# Designing an antibody against ribosome hibernation promoting factor

The target is ribosome hibernation promoting factor, a bacterial protein that helps hold ribosomes in a dormant state. Its site spans β-strands and a neighbouring helix, where charged side chains surround an exposed tyrosine.

Target sequence: MDIKIQALHFDASEKLREFIQKKVIKLEKYSDDILSADIILKVVKPETSNNKDASIKLNVKNDELYANKTAESFEEAIDLCSEALEKQLIKYKEKVQPK

Starting antibody Fv: VH: QVQLVQSGAEVKKPGASVKVSCKASGYTSDFYFIHWVRQAPGQGLEWMGRIFPTFGDTKYAPRLQDRVTMTRDTSTSTVYMELSSLRSEDTAVYYCARLALSNPDYDEPGDYWGQGTTVTVSS VL: DVVMTQSPLSLPVTLGQPASISCKSSQSLLRDNGDTYLNWFQQRPGQSPRRLIYKASNRASGVPDRFSGSGSGTDFTLKISRVEAEDVGVYYCMQSVQYPFTFGQGTRLEIK

Backbone model:
Amino acid sequence: MDIKIQALHFDASEKLREFIQKKVIKLEKYSDDILSADIILKVVKPETSNNKDASIKLNVKNDELYANKTAESFEEAIDLCSEALEKQLIKYKEKVQPK
Amino acid sequence: QVQLVQSGAEVKKPGASVKVSCKASGYTSDFYFIHWVRQAPGQGLEWMGRIFPTFGDTKYAPRLQDRVTMTRDTSTSTVYMELSSLRSEDTAVYYCARLALSNPDYDEPGDYWGQGTTVTVSS
Amino acid sequence: DVVMTQSPLSLPVTLGQPASISCKSSQSLLRDNGDTYLNWFQQRPGQSPRRLIYKASNRASGVPDRFSGSGSGTDFTLKISRVEAEDVGVYYCMQSVQYPFTFGQGTRLEIK
Repeated sequence: MDIKIQALHFDASEKLREFIQKKVIKLEKYSDDILSADIILKVVKPETSNNKDASIKLNVKNDELYANKTAESFEEAIDLCSEALEKQLIKYKEKVQPK
Repeated sequence: QVQLVQSGAEVKKPGASVKVSCKASGYTSDFYFIHWVRQAPGQGLEWMGRIFPTFGDTKYAPRLQDRVTMTRDTSTSTVYMELSSLRSEDTAVYYCARLALSNPDYDEPGDYWGQGTTVTVSS
Repeated sequence: DVVMTQSPLSLPVTLGQPASISCKSSQSLLRDNGDTYLNWFQQRPGQSPRRLIYKASNRASGVPDRFSGSGSGTDFTLKISRVEAEDVGVYYCMQSVQYPFTFGQGTRLEIK
């Protein structure tokens, strides 16, 4: 799986990028059809708390899966996105596999 | 309340270009598909394409892909549809719409349509 | 391209009576995720379209329960259990299973 991480208007630390890569690549356990992941990190409403926004696009064989979450940290936002994408991947696998 | 507000009516000559804007008013994220649909006078609906503003990725109807470009400005919550090399057949009402047509698994709080933009192409 | 064919193209209906609109696709609208990507839109005179039905049978938010969608594979139906004066307009089916997304020709519903 190719993973592209874009941080808007800031530099994501090497530690954060590594966390994201490890977290996102684990989604492969739910589907063999994941081709790539695009991640966008941004701070929204900079005067507020709970403003670390993460968006993930998964390119799968015949579809695109999307998740967006806002949290107190980018690590938490990525965790929440991964959970949402896991549910989508499980649902995708169950519907397309023959019984 | 989320509203999609489009730019005003345009009159163009054949061969020109038109750029229609579609701005989300009210509080909204950029995490949704914006579709463009047009309707020639007295005719049915034609899907032109869509943009996902968060990532900026687009899909265009093959019939139009050589002439249509969709872009966004996330700082103003605005998307744009530009159609070049205009012909009289491009005379239509152009709608933008926020719709979840192809990715059913993310929460979309509802469908919204712009008011439409009349584009008239006349010599 | 997936061709969407509606019938009838013109539908005069008496107030309070049911109405039914057929939509047929040139290929299955079932995706490999198990969902069927058939939409119904309503366009009242002088207004923007609005979606009534998504995924063949789910009503969009704010759509009255007198509207229902059914069907699978290539054959789909929109039903209005009791037509009201506000239901006058043109109804379109649309597939969103594959690009380019395509509409049916439209069915004009009129009160007779």

HC and LC mark the binder's heavy- and light-chain residues, numbered sequentially along each chain. All structures here are predicted, and the outcomes are computed from them rather than measured. Each variant is made from, and compared with, the incumbent: the best design so far.

## Variant 1

Problem: HC Phe55 lies against target Asp38, Ile40, Ser55, Ile56, Lys57 and Tyr66. What does methionine in its place do?

Solution: Predicted affinity falls. No reliable pose emerges, but a flexible chain probably covers this broad patch less well than a flat ring.

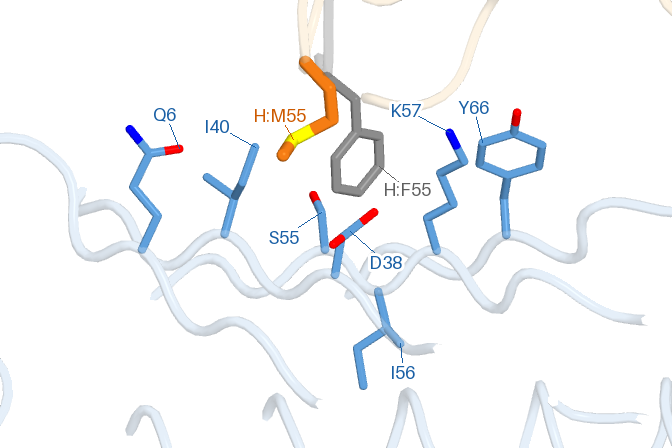
Methionine (orange) in place of HC Phe55 (gray) is overlaid on the earlier pose, with target residues including Ile40, Lys57 and Tyr66 in blue. Throughout, dashed lines are the polar contacts of just the one model drawn; some don't hold up in repeat predictions, and the text doesn't count them.

## Variant 2

Problem: HC Phe31 rests on target Ser55, Tyr66, Ala67 and Asn68. How does valine in its place fare?

Solution: The predicted effect is negative, and the pose is uncertain. Valine is hydrophobic but may be too short to span these residues.

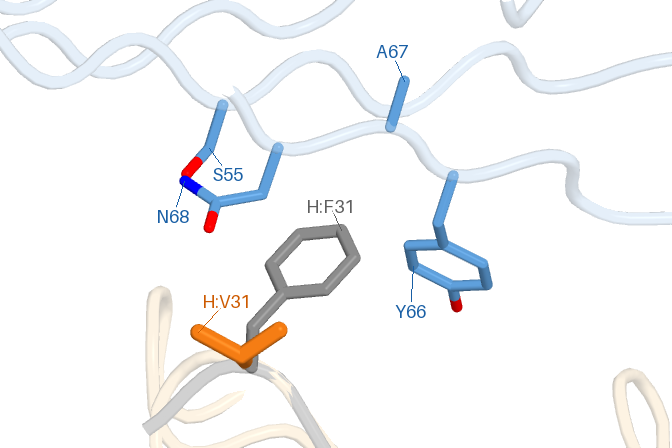
Valine in place of HC Phe31, overlaid on the earlier pose beside target Ser55 and Tyr66.

## Variant 3

Problem: HC Asn103 grazes target Glu64, Leu65, Tyr66 and Gln88. What follows from aspartate in its place?

Solution: Predicted affinity falls, and the binder cannot be placed with confidence. The added negative charge may repel target Glu64.

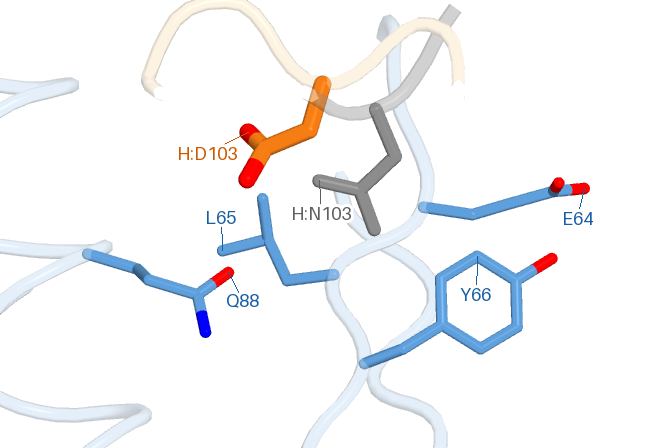
Aspartate in place of HC Asn103, overlaid on the earlier pose near target Glu64 and Tyr66.

## Variant 4

Problem: HC Ser102 only brushes target Asp63. What does arginine in its place do?

Solution: Predicted affinity rises sharply, and this variant becomes the incumbent. Arginine forms a salt bridge with target Asp63, so its reach and positive charge probably explain the gain.

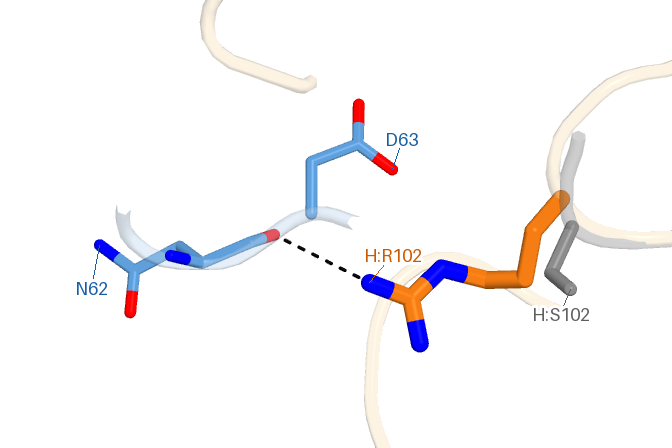
Arginine in place of HC Ser102, with target Asn62 and Asp63.

## Variant 5

Problem: HC Phe31 covers target Ser55, Tyr66, Ala67 and Asn68. What happens with methionine in its place?

Solution: The predicted effect is strongly negative, with no dependable pose. Methionine is longer than valine, which suggests that the patch needs the ring's shape as well as hydrophobic reach.

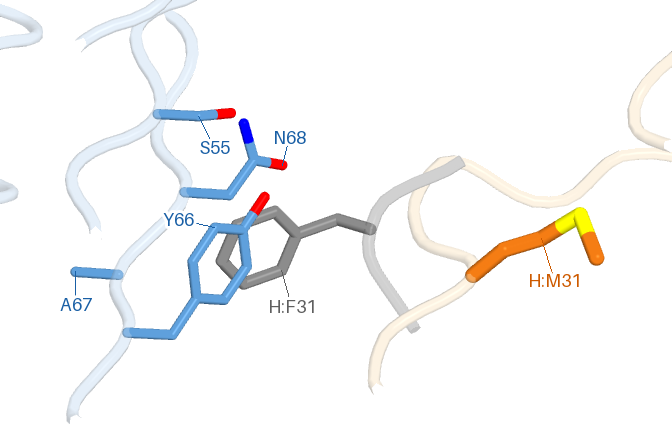
Methionine in place of HC Phe31, with target Ser55, Tyr66, Ala67 and Asn68.

## Variant 6

Problem: HC Asp30 forms a salt bridge with target Lys42. How does lysine in place of this aspartate fare?

Solution: Predicted affinity falls steeply, and the pose is unresolved. Reversing the charge likely turns attraction into repulsion.

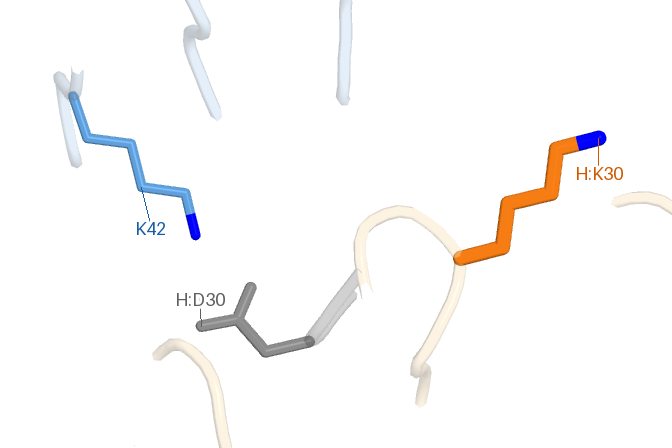
Lysine in place of HC Asp30, overlaid on the earlier pose beside target Lys42.

## Variant 7

Problem: HC Tyr106 makes only glancing contact with target Gln88. What does glycine in its place do?

Solution: There is a large fall in predicted affinity. The binder sits differently, and glycine holds no lasting contact with the target. The tyrosine may support the shape of its loop, CDR-H3.

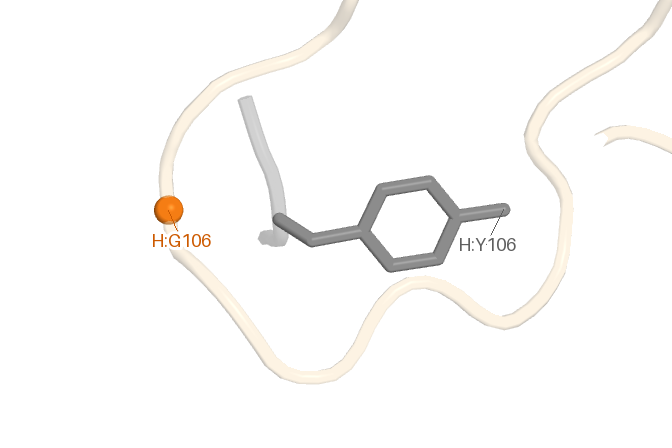
Glycine in place of HC Tyr106, with the old binder overlaid on the new pose and no target residue close enough to draw.

## Variant 8

Problem: LC Arg31 forms a salt bridge with target Asp63 and a hydrogen bond to the backbone of target Asn62. What follows from asparagine in place of this arginine?

Solution: Predicted affinity falls sharply. Asparagine makes no consistent target contact, probably because it is both short and neutral.

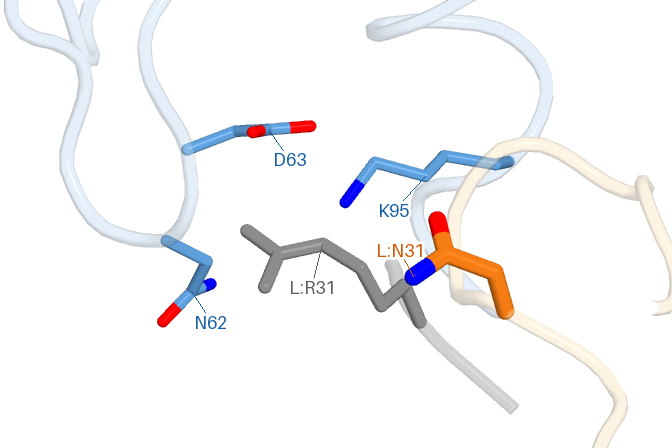
Asparagine in place of LC Arg31, with target Asn62, Asp63 and Lys95.

## Variant 9

Problem: HC Tyr106 just reaches target Gln88. How does threonine in its place fare?

Solution: The predicted effect is negative. Like glycine, threonine finds no stable target contact. Losing so faint a touch hardly explains either result, so the ring may have a structural role.

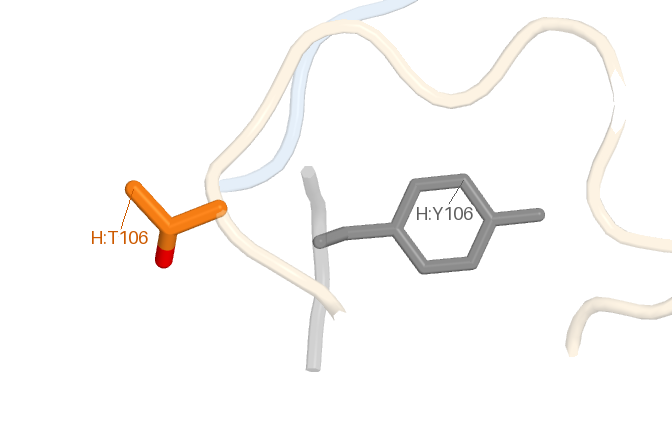
Threonine in place of HC Tyr106, with the old binder overlaid on the new pose and no target residue within drawing range.

## Variant 10

Problem: HC Phe52 presses against target Tyr66. What happens with alanine in its place?

Solution: Predicted affinity falls a long way, leaving the pose in doubt. A methyl group presumably cannot replace the contact between two rings.

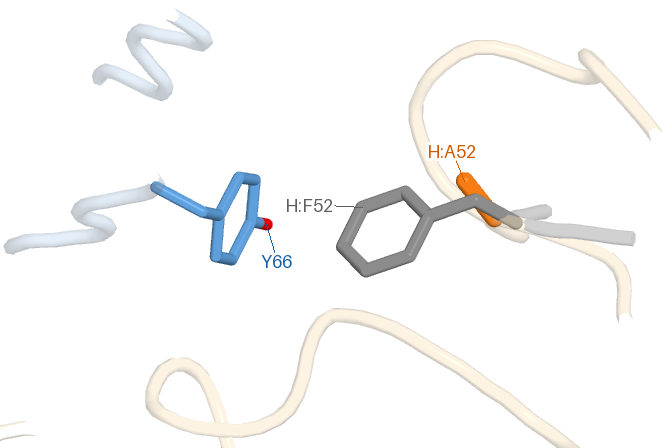
Alanine in place of HC Phe52, with target Tyr66.

## Variant 11

Problem: HC Arg50 forms a salt bridge with target Glu64. What does tyrosine in its place do?

Solution: The change has a large negative predicted effect and yields no trustworthy pose. Tyrosine offers bulk without positive charge, so loss of the ion pair is the likely cause.

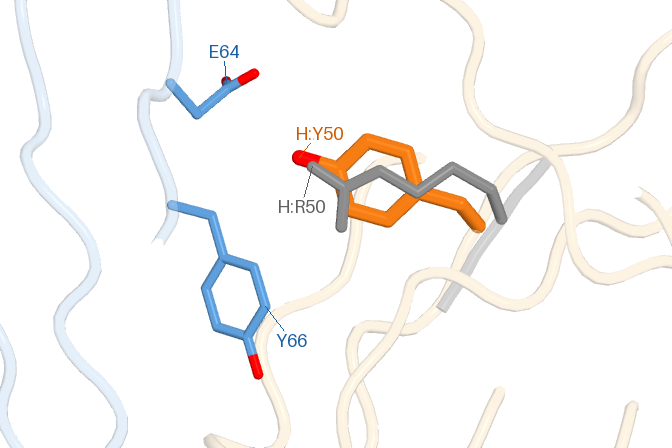
Tyrosine in place of HC Arg50, with target Glu64 and Tyr66.

## Variant 12

Problem: HC Phe31 sits against target Ser55, Tyr66, Ala67 and Asn68. How does tyrosine in its place fare?

Solution: Predicted affinity falls steeply, although only a hydroxyl is added. That group may crowd the patch or be costly to bury, but no reliable pose is available to show which.

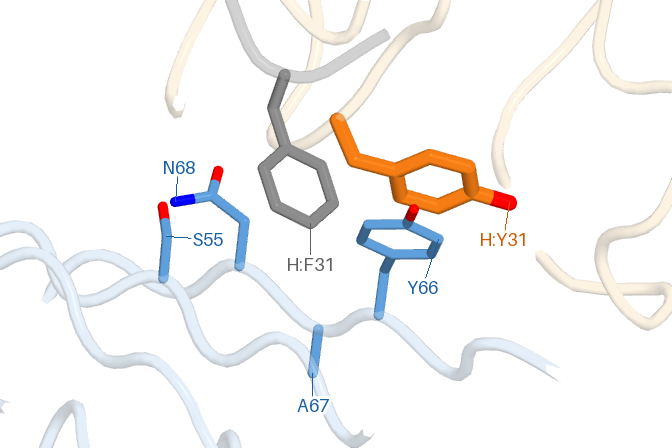
Tyrosine in place of HC Phe31, overlaid on the earlier pose near target Ser55, Tyr66 and Asn68.

## Variant 13

Problem: LC Arg31 engages target Asp63 and the backbone of target Asn62. What follows from glutamine in its place?

Solution: The predicted effect is strongly negative, and the binder's placement is unclear. Glutamine reaches farther than asparagine but is also neutral, suggesting that charge matters here.

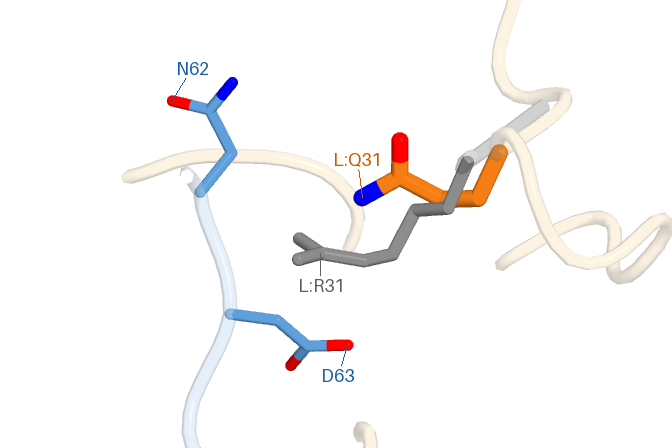
Glutamine in place of LC Arg31, overlaid on the earlier pose beside target Asn62 and Asp63.

## Variant 14

Problem: In the incumbent, HC Asn103 lightly touches target Tyr66. What does leucine in its place do?

Solution: Predicted affinity holds about level, and the change is not kept. Leucine settles against target Tyr66, and HC Pro104 against target Gln88, without a clear benefit. This position seems to accept a hydrophobic side chain more readily than an acidic one.

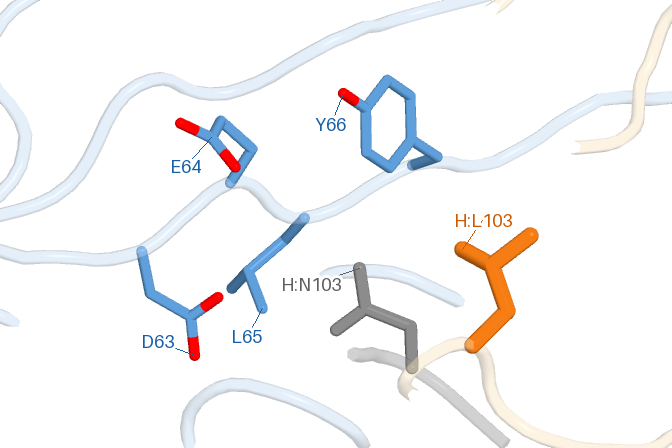
Leucine in place of HC Asn103, with target Asp63, Glu64, Leu65 and Tyr66.

## Variant 15

Problem: LC Asp32 lies against target Tyr92 and Val96. What happens with glycine in its place?

Solution: Predicted affinity rises, making this variant the incumbent. Glycine has no persistent target contact, and the pose shifts. LC Arg31 loses its hydrogen bond to the target Asn62 backbone, and LC Asp35 its salt bridge with target Lys91. These losses do not explain the gain; removing a charge from a hydrophobic surface, or freeing the loop, may help.

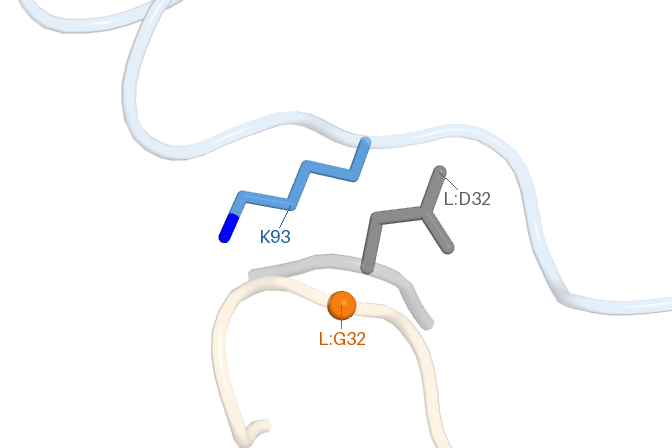
Glycine in place of LC Asp32, with target Lys93 and the old binder overlaid on the new pose.

## What the target wants

The best design overall carries arginine in place of HC Ser102 and glycine in place of LC Asp32. Its predicted affinity is far above that of the start, and its interface is modelled with moderate confidence.

Final sequence: VH: QVQLVQSGAEVKKPGASVKVSCKASGYTSDFYFIHWVRQAPGQGLEWMGRIFPTFGDTKYAPRLQDRVTMTRDTSTSTVYMELSSLRSEDTAVYYCARLALRNPDYDEPGDYWGQGTTVTVSS VL: DVVMTQSPLSLPVTLGQPASISCKSSQSLLRGNGDTYLNWFQQRPGQSPRRLIYKASNRASGVPDRFSGSGSGTDFTLKISRVEAEDVGVYYCMQSVQYPFTFGQGTRLEIK

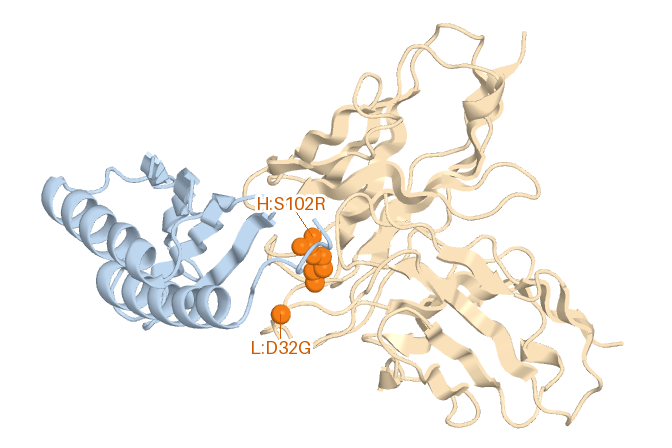
The final complex shows the target in pale blue, the binder in pale orange and the side chains that differ from the start as orange spheres.

The predictions favor phenylalanines at HC 31, 52 and 55, gathered around target Tyr66. They also favor complementary charges around this core: HC Asp30 for target Lys42, HC Arg50 for target Glu64, and both HC Arg102 and LC Arg31 for target Asp63. Further modelled contacts come from HC Phe33, HC Asp57, HC Lys59 and LC Asn33, which no variant tests.

Where direct contact is sparse, the predictions prefer tyrosine at HC 106 and glycine at LC 32, while HC 103 accepts asparagine or leucine. They argue against an acid at HC 103, against neutralizing or reversing the paired charges, and against replacing the core rings, even with tyrosine at HC 31.